Biochemist: The target is the B5 domain of the phenylalanine--tRNA ligase beta subunit from Protochlamydia amoebophila: FLELTIRCRLSRINQILGTTLSRGEVETIFQSLGFHYQWDGQDSFMVCVPTYRTDVKEEIDLIEEVARIYGYDHIPR

The starting design is a minibinder of 72 residues: MTLEEFLKKAPENPGGAEANFVALLEDQGEDAFYRYWPIVMKHLAPLSIETRFEIIIGMIRGLREYRRLQAQ

In silico complex, binder last:
Amino acid sequence: FLELTIRCRLSRINQILGTTLSRGEVETIFQSLGFHYQWDGQDSFMVCVPTYRTDVKEEIDLIEEVARIYGYDHIPR
Amino acid sequence: MTLEEFLKKAPENPGGAEANFVALLEDQGEDAFYRYWPIVMKHLAPLSIETRFEIIIGMIRGLREYRRLQAQ
């Protein structure tokens, strides 16, 4: 099936979530979601998302996924 | 729904943030998401990470739902 490529800015992730995530921390999260990604050398990931993820179509949706995974890693049970 | 009402209700019922934010956007328009974001983040800052992120996720889902409703 086709993949959708979404540009997701590291600065925007941190702005929306109020965090200071590094490039590597976000990459680890995308890996845990099974998404392929490529860093643009400056501020953005080009993230490949399978089209069966109908809930992930634009940058804000990727930020939601980052928030979910980050919260899981930092929320006490 | 006003911003004040949303901010009062969100910590009390984080799971309801999606529906409440849709109601806010219906009254005030989509640009309210961007206009209010700094104020919302300041208000949520003293909450636990779990509660804050549940509310933030709800707001993002609410924006998506609002956009879906506008397309009908």

Where do they meet?

Structural biologist: At a mostly helical site. The target offers nonpolar surface at Ile16, Leu17, Ile60, Ala67, Tyr70 and Ile75, acidic side chains at Glu58, Asp61 and Glu64, and basic ones at Arg12 and Arg68. The binder faces it with helices 3 and 4. All the structures and binding effects here are computed, so however reasonable they sound, none is a measurement.

Biochemist: Each variant is compared with the best design so far, the reference. What does Tyr34Asp/Glu50Pro do to the starting design?

Structural biologist: Predicted affinity rises sharply, and this becomes the reference. On binder helix 3, Tyr34 only grazes target Arg12, whereas Asp34 forms a salt bridge with it. On helix 4, Pro50 rests against target Ile75 as the glutamate does, but brings no charge to that nonpolar neighbour. Helix 3 also gains contacts with target Gln15, Ile16 and Gly18. Either mutation could account for the gain.

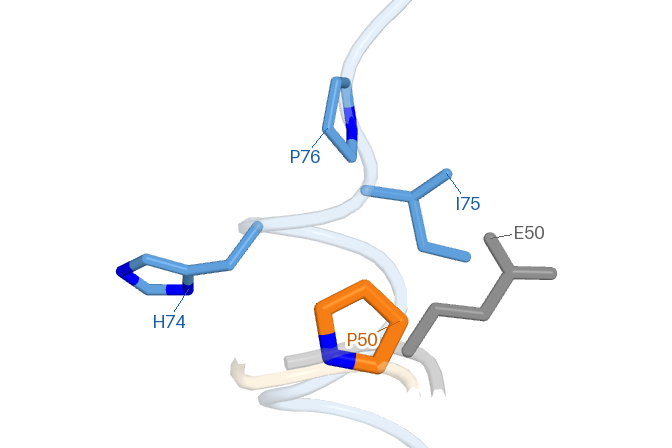
Glu50Pro beside target His74, Ile75 and Pro76, with the old side chain in gray, the new one in orange and target residues in blue. These views use one predicted model apiece and draw its polar contacts as dashes; only those that persist from model to model count as bonds in the text.

Biochemist: With those two carried forward, what about Ile56Val/Arg61Tyr?

Structural biologist: That pair is predicted to diminish binding greatly. In the reference, these helix 4 residues do different jobs: Ile56 lies against target Ile16 and Leu17, and Arg61 pairs with target Glu64. The variant has no reliable bound arrangement, so I can only infer that a shorter side chain, a missing charge, or both are costly.

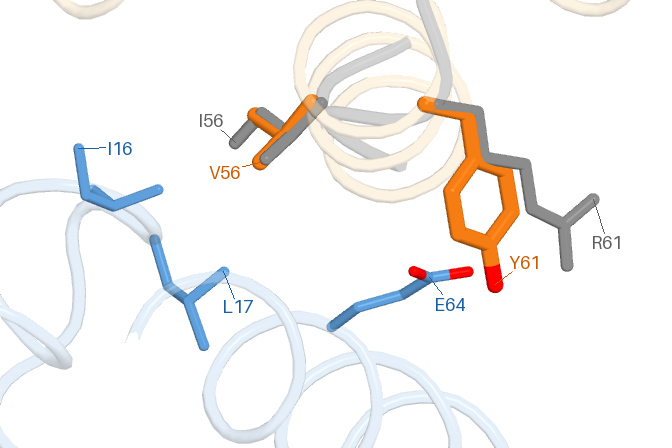
Ile56Val/Arg61Tyr overlaid on the reference pose, with target Ile16, Leu17 and Glu64.

Biochemist: How does Met41Glu/Arg61Glu compare?

Structural biologist: Predicted affinity is essentially unchanged, so the reference stays. Binder Glu61 trades the salt bridge to target Glu64 for one to target Arg68, while sitting close to the like charge of Glu64. On helix 3, Met41's contact with target Gly18 gives way to a faint one between Glu41 and target Gln15. The gains and losses may roughly cancel.

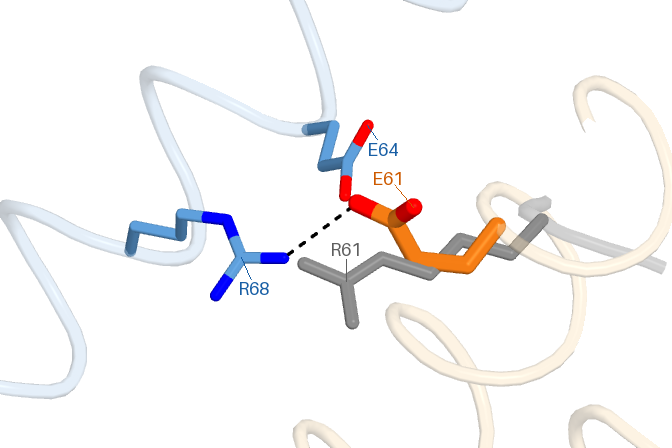
Arg61Glu with target Glu64 and Arg68.

Biochemist: And Ile56Leu/Arg64Pro?

Structural biologist: Predicted affinity falls steeply. Binder Leu56 still reaches target Leu17 but not Ile16. Binder Arg64 bridges to target Asp61 and Glu64, while Pro64 makes no lasting contact, and the link from binder Asp34 to target Arg12 goes too. Proline lacks the backbone NH that a helix uses for hydrogen bonding, so it may also distort helix 4 here.

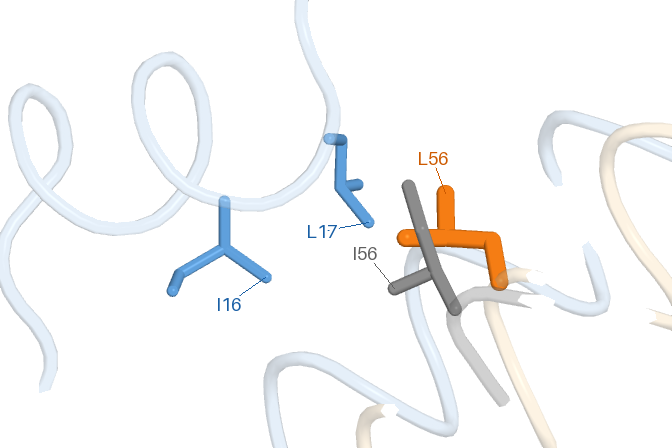
Ile56Leu next to target Ile16 and Leu17.

Biochemist: What happens with Met41Ile/Phe53Tyr?

Structural biologist: It is predicted to diminish binding. Phe53, on binder helix 4, nestles among target Leu17, Thr19, Ala67, Tyr70 and Gly71. Tyr53 adds a hydrogen bond to the Leu17 backbone but keeps close packing only with Leu17 and Tyr70. Binder Ile41 merely brushes target Gln15, Ile16 and Gly18. The new bond apparently fails to repay the looser fit.

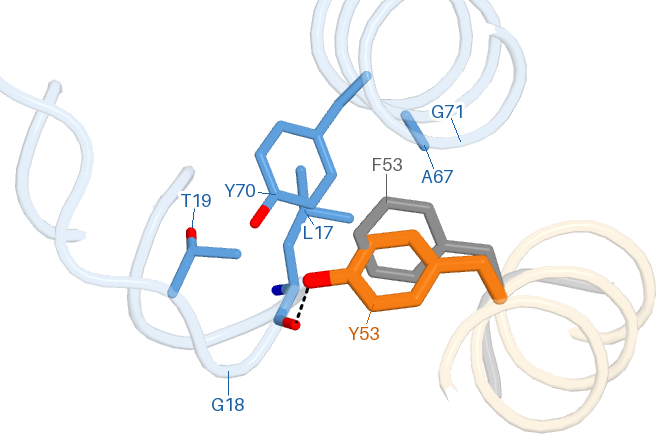
Phe53Tyr among target Leu17, Gly18, Thr19, Ala67, Tyr70 and Gly71.

Biochemist: What about Met41Leu/Ile49Ala?

Structural biologist: Predicted affinity falls. Ile49, on binder helix 4, leans on target Tyr70 and His74, and alanine seems too short to hold either. Leu41 makes only glancing contact around target Gly18, where methionine fits closely. Binder Phe53 also loses target Leu17, and binder Ile56 loses target Ile16, so the changes extend beyond the mutated positions.

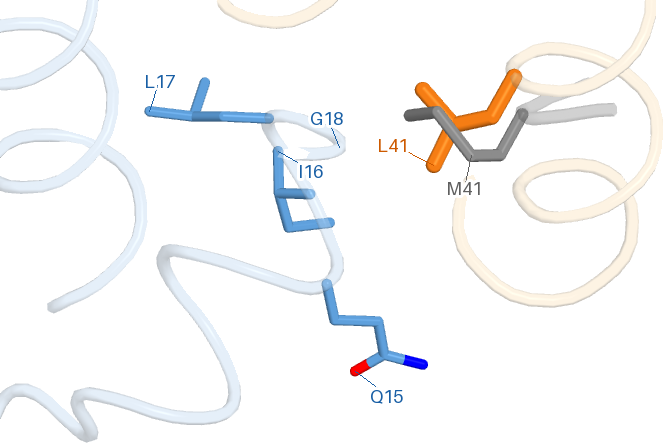
Met41Leu alongside target Gln15, Ile16, Leu17 and Gly18.

Biochemist: And Met41Arg/Phe53Asn?

Structural biologist: Here predicted affinity falls a long way. The variant cannot be placed on the target with confidence, leaving no new contacts to interpret. A small, polar asparagine is probably a poor substitute for the ring between target Leu17 and Tyr70, though a long, charged arginine near target Gly18 may contribute.

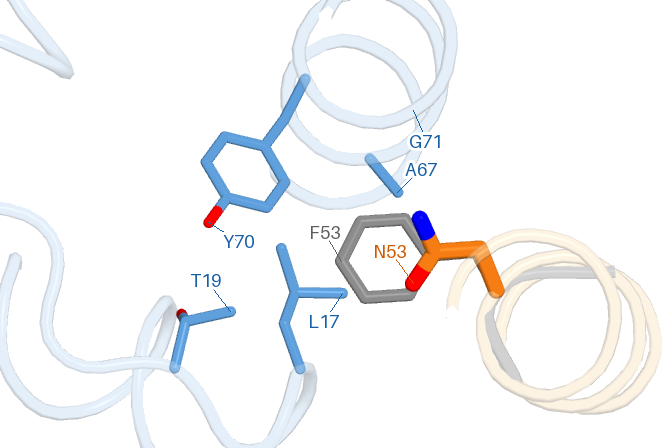
Phe53Asn superimposed on the reference pose, with target Leu17, Thr19, Ala67, Tyr70 and Gly71.

Biochemist: How does Phe33Lys/Ile60Val fare?

Structural biologist: The combination is predicted to diminish binding severely. Phe33, on binder helix 3, covers target Ile16 and Ile60, whereas Lys33 finds no stable partner. On helix 4, Val60 keeps the isoleucine's contacts with target Ile60 and Glu64, with one carbon fewer. Uncovering nonpolar surface is a plausible cost, but the two mutations cannot be separated.

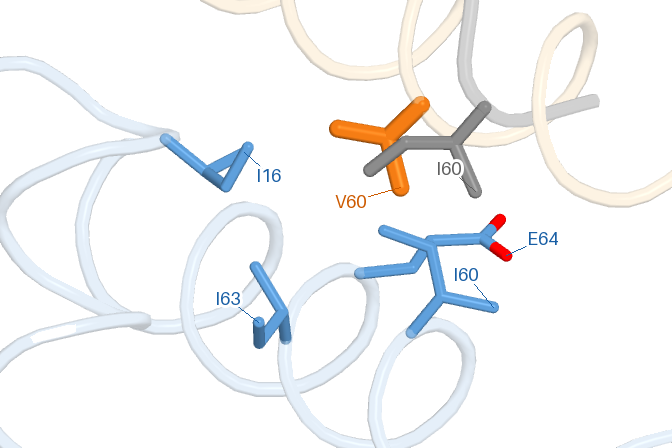
Binder Ile60Val facing target Ile16, Ile60, Ile63 and Glu64.

Biochemist: What does Phe53Met do alone?

Structural biologist: It is predicted to boost binding strongly, and it joins the reference. Met53 retains the ring's contacts with target Leu17, Ala67, Tyr70 and Gly71, dropping Thr19. Binder Trp37 gains a hydrogen bond to the target Ile16 backbone and binder Pro50 reaches target His74, although some contacts along target Ile16 to Gly18 disappear. My inference is that a flexible, nonpolar side chain fills this space while letting the helices settle better than a rigid ring allows.

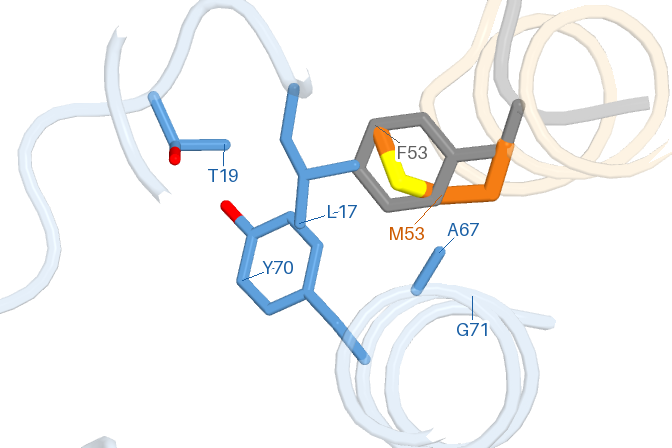
Phe53Met amid target Leu17, Thr19, Ala67, Tyr70 and Gly71.

Biochemist: From that reference, what about Ile57Thr/Ile60Thr?

Structural biologist: Predicted affinity falls sharply. Ile57, on binder helix 4, spans target Glu64, Ala67 and Arg68, but Thr57 reaches only Glu64. Binder Thr60 keeps its neighbours and adds a hydrogen bond to that glutamate, yet salt bridges from binder Asp34 to target Arg12 and binder Arg64 to target Glu64 are lost. Threonine is branched like isoleucine, but seems too small or polar for this face.

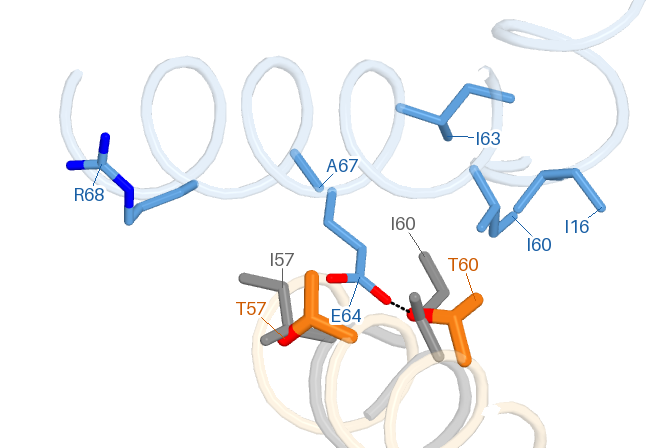
Ile57Thr/Ile60Thr opposite target Ile16, Ile60, Ile63, Glu64, Ala67 and Arg68.

Biochemist: And Met41Asn/Arg64Lys?

Structural biologist: Predicted affinity rises, and both mutations are carried forward. In the outgoing reference, binder Met41 only skims target Gln15 to Gly18. Asn41 hydrogen bonds to the backbone of Gln15 and Ile16 and sits against Gly18. Its short amide plausibly suits the exposed backbone where a target helix ends. Binder Lys64 preserves the salt bridges to target Asp61 and Glu64. Meanwhile, binder Ile60 gains target Ile63, and binder Trp37 gives up its backbone hydrogen bonds. The credit belongs to the pair.

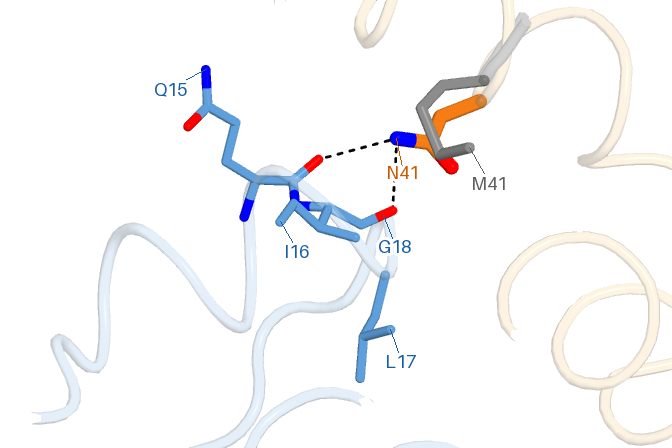
Met41Asn beside target Gln15, Ile16, Leu17 and Gly18.

Biochemist: What is the effect of Arg67Tyr?

Structural biologist: This mutation is predicted to diminish binding. Arg67, late in binder helix 4, has only marginal contact with target Glu58, and Tyr67 has no persistent contact at all. Binder Ile60 loses target Ile63, though binder Trp37 regains its hydrogen bonds. The contacts explain little here; longer-range attraction to the acidic patch may matter.

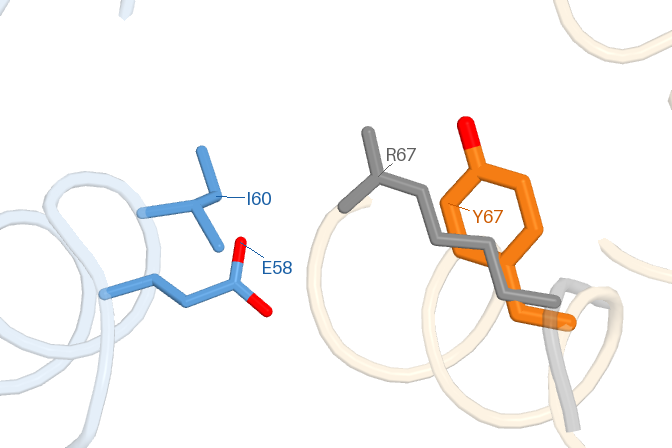
Arg67Tyr with target Glu58 and Ile60.

Biochemist: How about Pro50Asn/Arg67Asn?

Structural biologist: Predicted affinity falls by a wide margin. Binder Pro50 lies against target His74 and Ile75. Asn50 keeps Ile75 and hydrogen bonds to the target Gly71 backbone, but loses His74. Binder Asn67 lacks even the arginine's weak contact with target Glu58. Proline may help by stiffening the early part of helix 4, although the charge removed at 67 could share the blame.

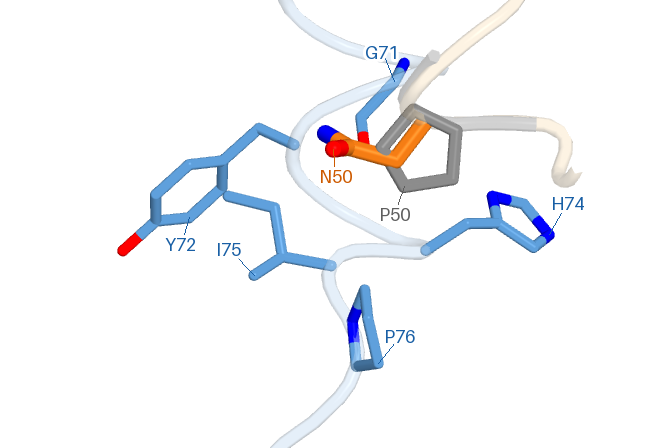
Pro50Asn near target Gly71, Tyr72, His74, Ile75 and Pro76.

Biochemist: What comes of Asn41Leu/Ile49Glu?

Structural biologist: Together they are predicted to diminish binding greatly. Binder Leu41 still meets target Gly18, but its side chain cannot make asparagine's hydrogen bonds. Binder Glu49 stays against target Tyr70 and His74, placing a charge where isoleucine offers nonpolar surface. Binder Phe33 also loses target Ile60. Touching the same neighbours is apparently insufficient when the chemistry changes.

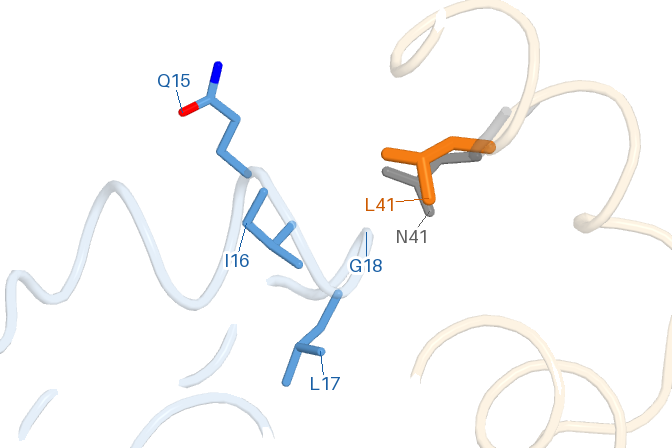
Asn41Leu next to target Gln15, Ile16, Leu17 and Gly18.

Biochemist: And Ile49Ser by itself?

Structural biologist: Predicted affinity falls steeply. Serine scarcely reaches target Tyr70 and His74, both of which isoleucine engages. Farther away, binder Asn41 loses its hold on target Ile16 and Gly18, and binder Ile60 parts from target Ile63. This variant isolates position 49, and together with the alanine and glutamate variants it suggests that those target rings favor a sizeable nonpolar partner.

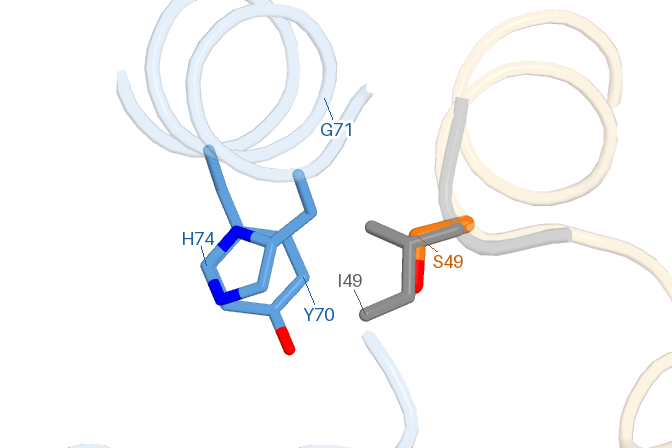
Ile49Ser with target Tyr70, Gly71 and His74.

Biochemist: Where does Ile57Tyr/Arg61Ile stand?

Structural biologist: It is predicted to diminish binding heavily. Binder Tyr57 keeps target Glu64 and Arg68 but loses Ala67, perhaps because the ring cannot tuck in as isoleucine does. Binder Ile61 hardly touches target Glu64, so the arginine's salt bridge is gone. Any relief from removing a positive charge near target Arg68 seems to be outweighed.

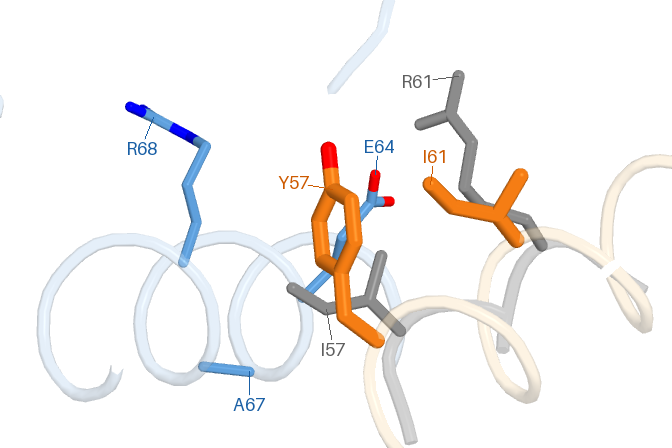
Ile57Tyr/Arg61Ile across from target Glu64, Ala67 and Arg68.

Biochemist: What about Asp34Tyr/Ile60Val?

Structural biologist: Predicted affinity falls far below that of the reference. Restoring binder Tyr34 replaces the salt bridge to target Arg12 with a slight touch. Binder Val60 still meets target Ile60 and Glu64 but no longer reaches Ile63. Both losses could matter, and neither mutation appears on its own.

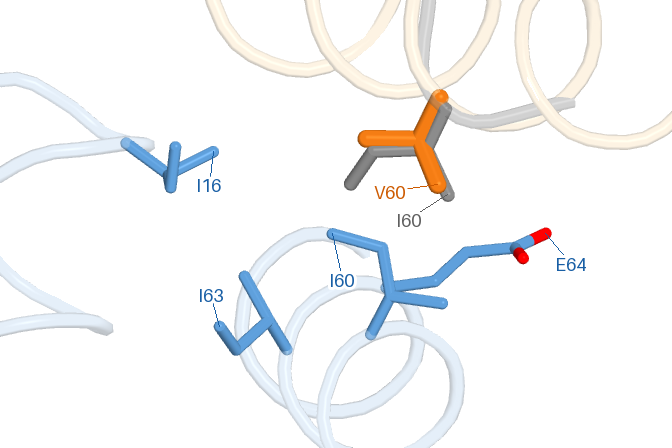
Binder Ile60Val beside target Ile16, Ile60, Ile63 and Glu64.

Biochemist: Which design comes out best overall?

Structural biologist: The one carrying Tyr34Asp/Met41Asn/Glu50Pro/Phe53Met/Arg64Lys. Its predicted affinity is far above that of the starting design, and its interface is modelled with confidence.

Its sequence is: MTLEEFLKKAPENPGGAEANFVALLEDQGEDAFDRYWPIVNKHLAPLSIPTRMEIIIGMIRGLKEYRRLQAQ

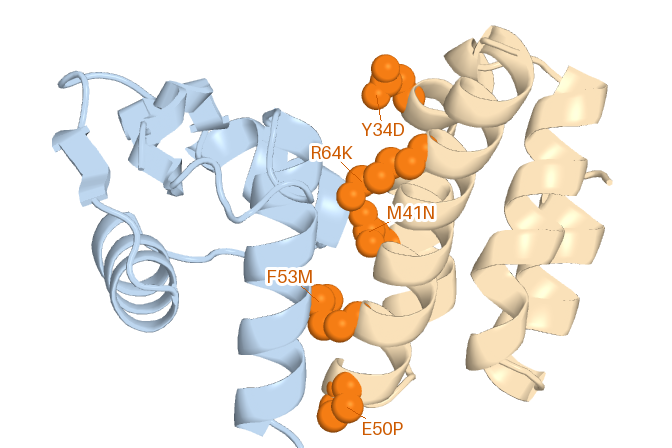
The whole final complex, with the target in pale blue, the binder in pale orange and side chains that differ from the start as orange spheres.

Biochemist: So what does this target want from a binder?

Structural biologist: The predictions favor a nonpolar face on binder helix 4. The clearest evidence, from single mutations, supports Ile49 against target Tyr70 and His74, and flexible Met53 among target Leu17, Ala67, Tyr70 and Gly71. Paired mutations suggest keeping binder Pro50 by target His74 and Ile75, isoleucines at binder positions 56, 57 and 60, and Phe33 on helix 3 over target Ile16 and Ile60.

Around that core, they favor matched polar groups on the binder: Asp34 for target Arg12, Asn41 for the target backbone at Gln15 and Ile16, and a positive side chain at 64 for target Asp61 and Glu64. Binder Arg67 is worth keeping despite its faint contact. Binder position 61, between opposite target charges, appears to accept either sign.

They disfavor shrinking the core side chains or making them polar, even when that adds a hydrogen bond. Tyrosine at binder position 57, uncharged residues at 61 and proline at 64 also look best avoided, though each is seen only alongside another mutation.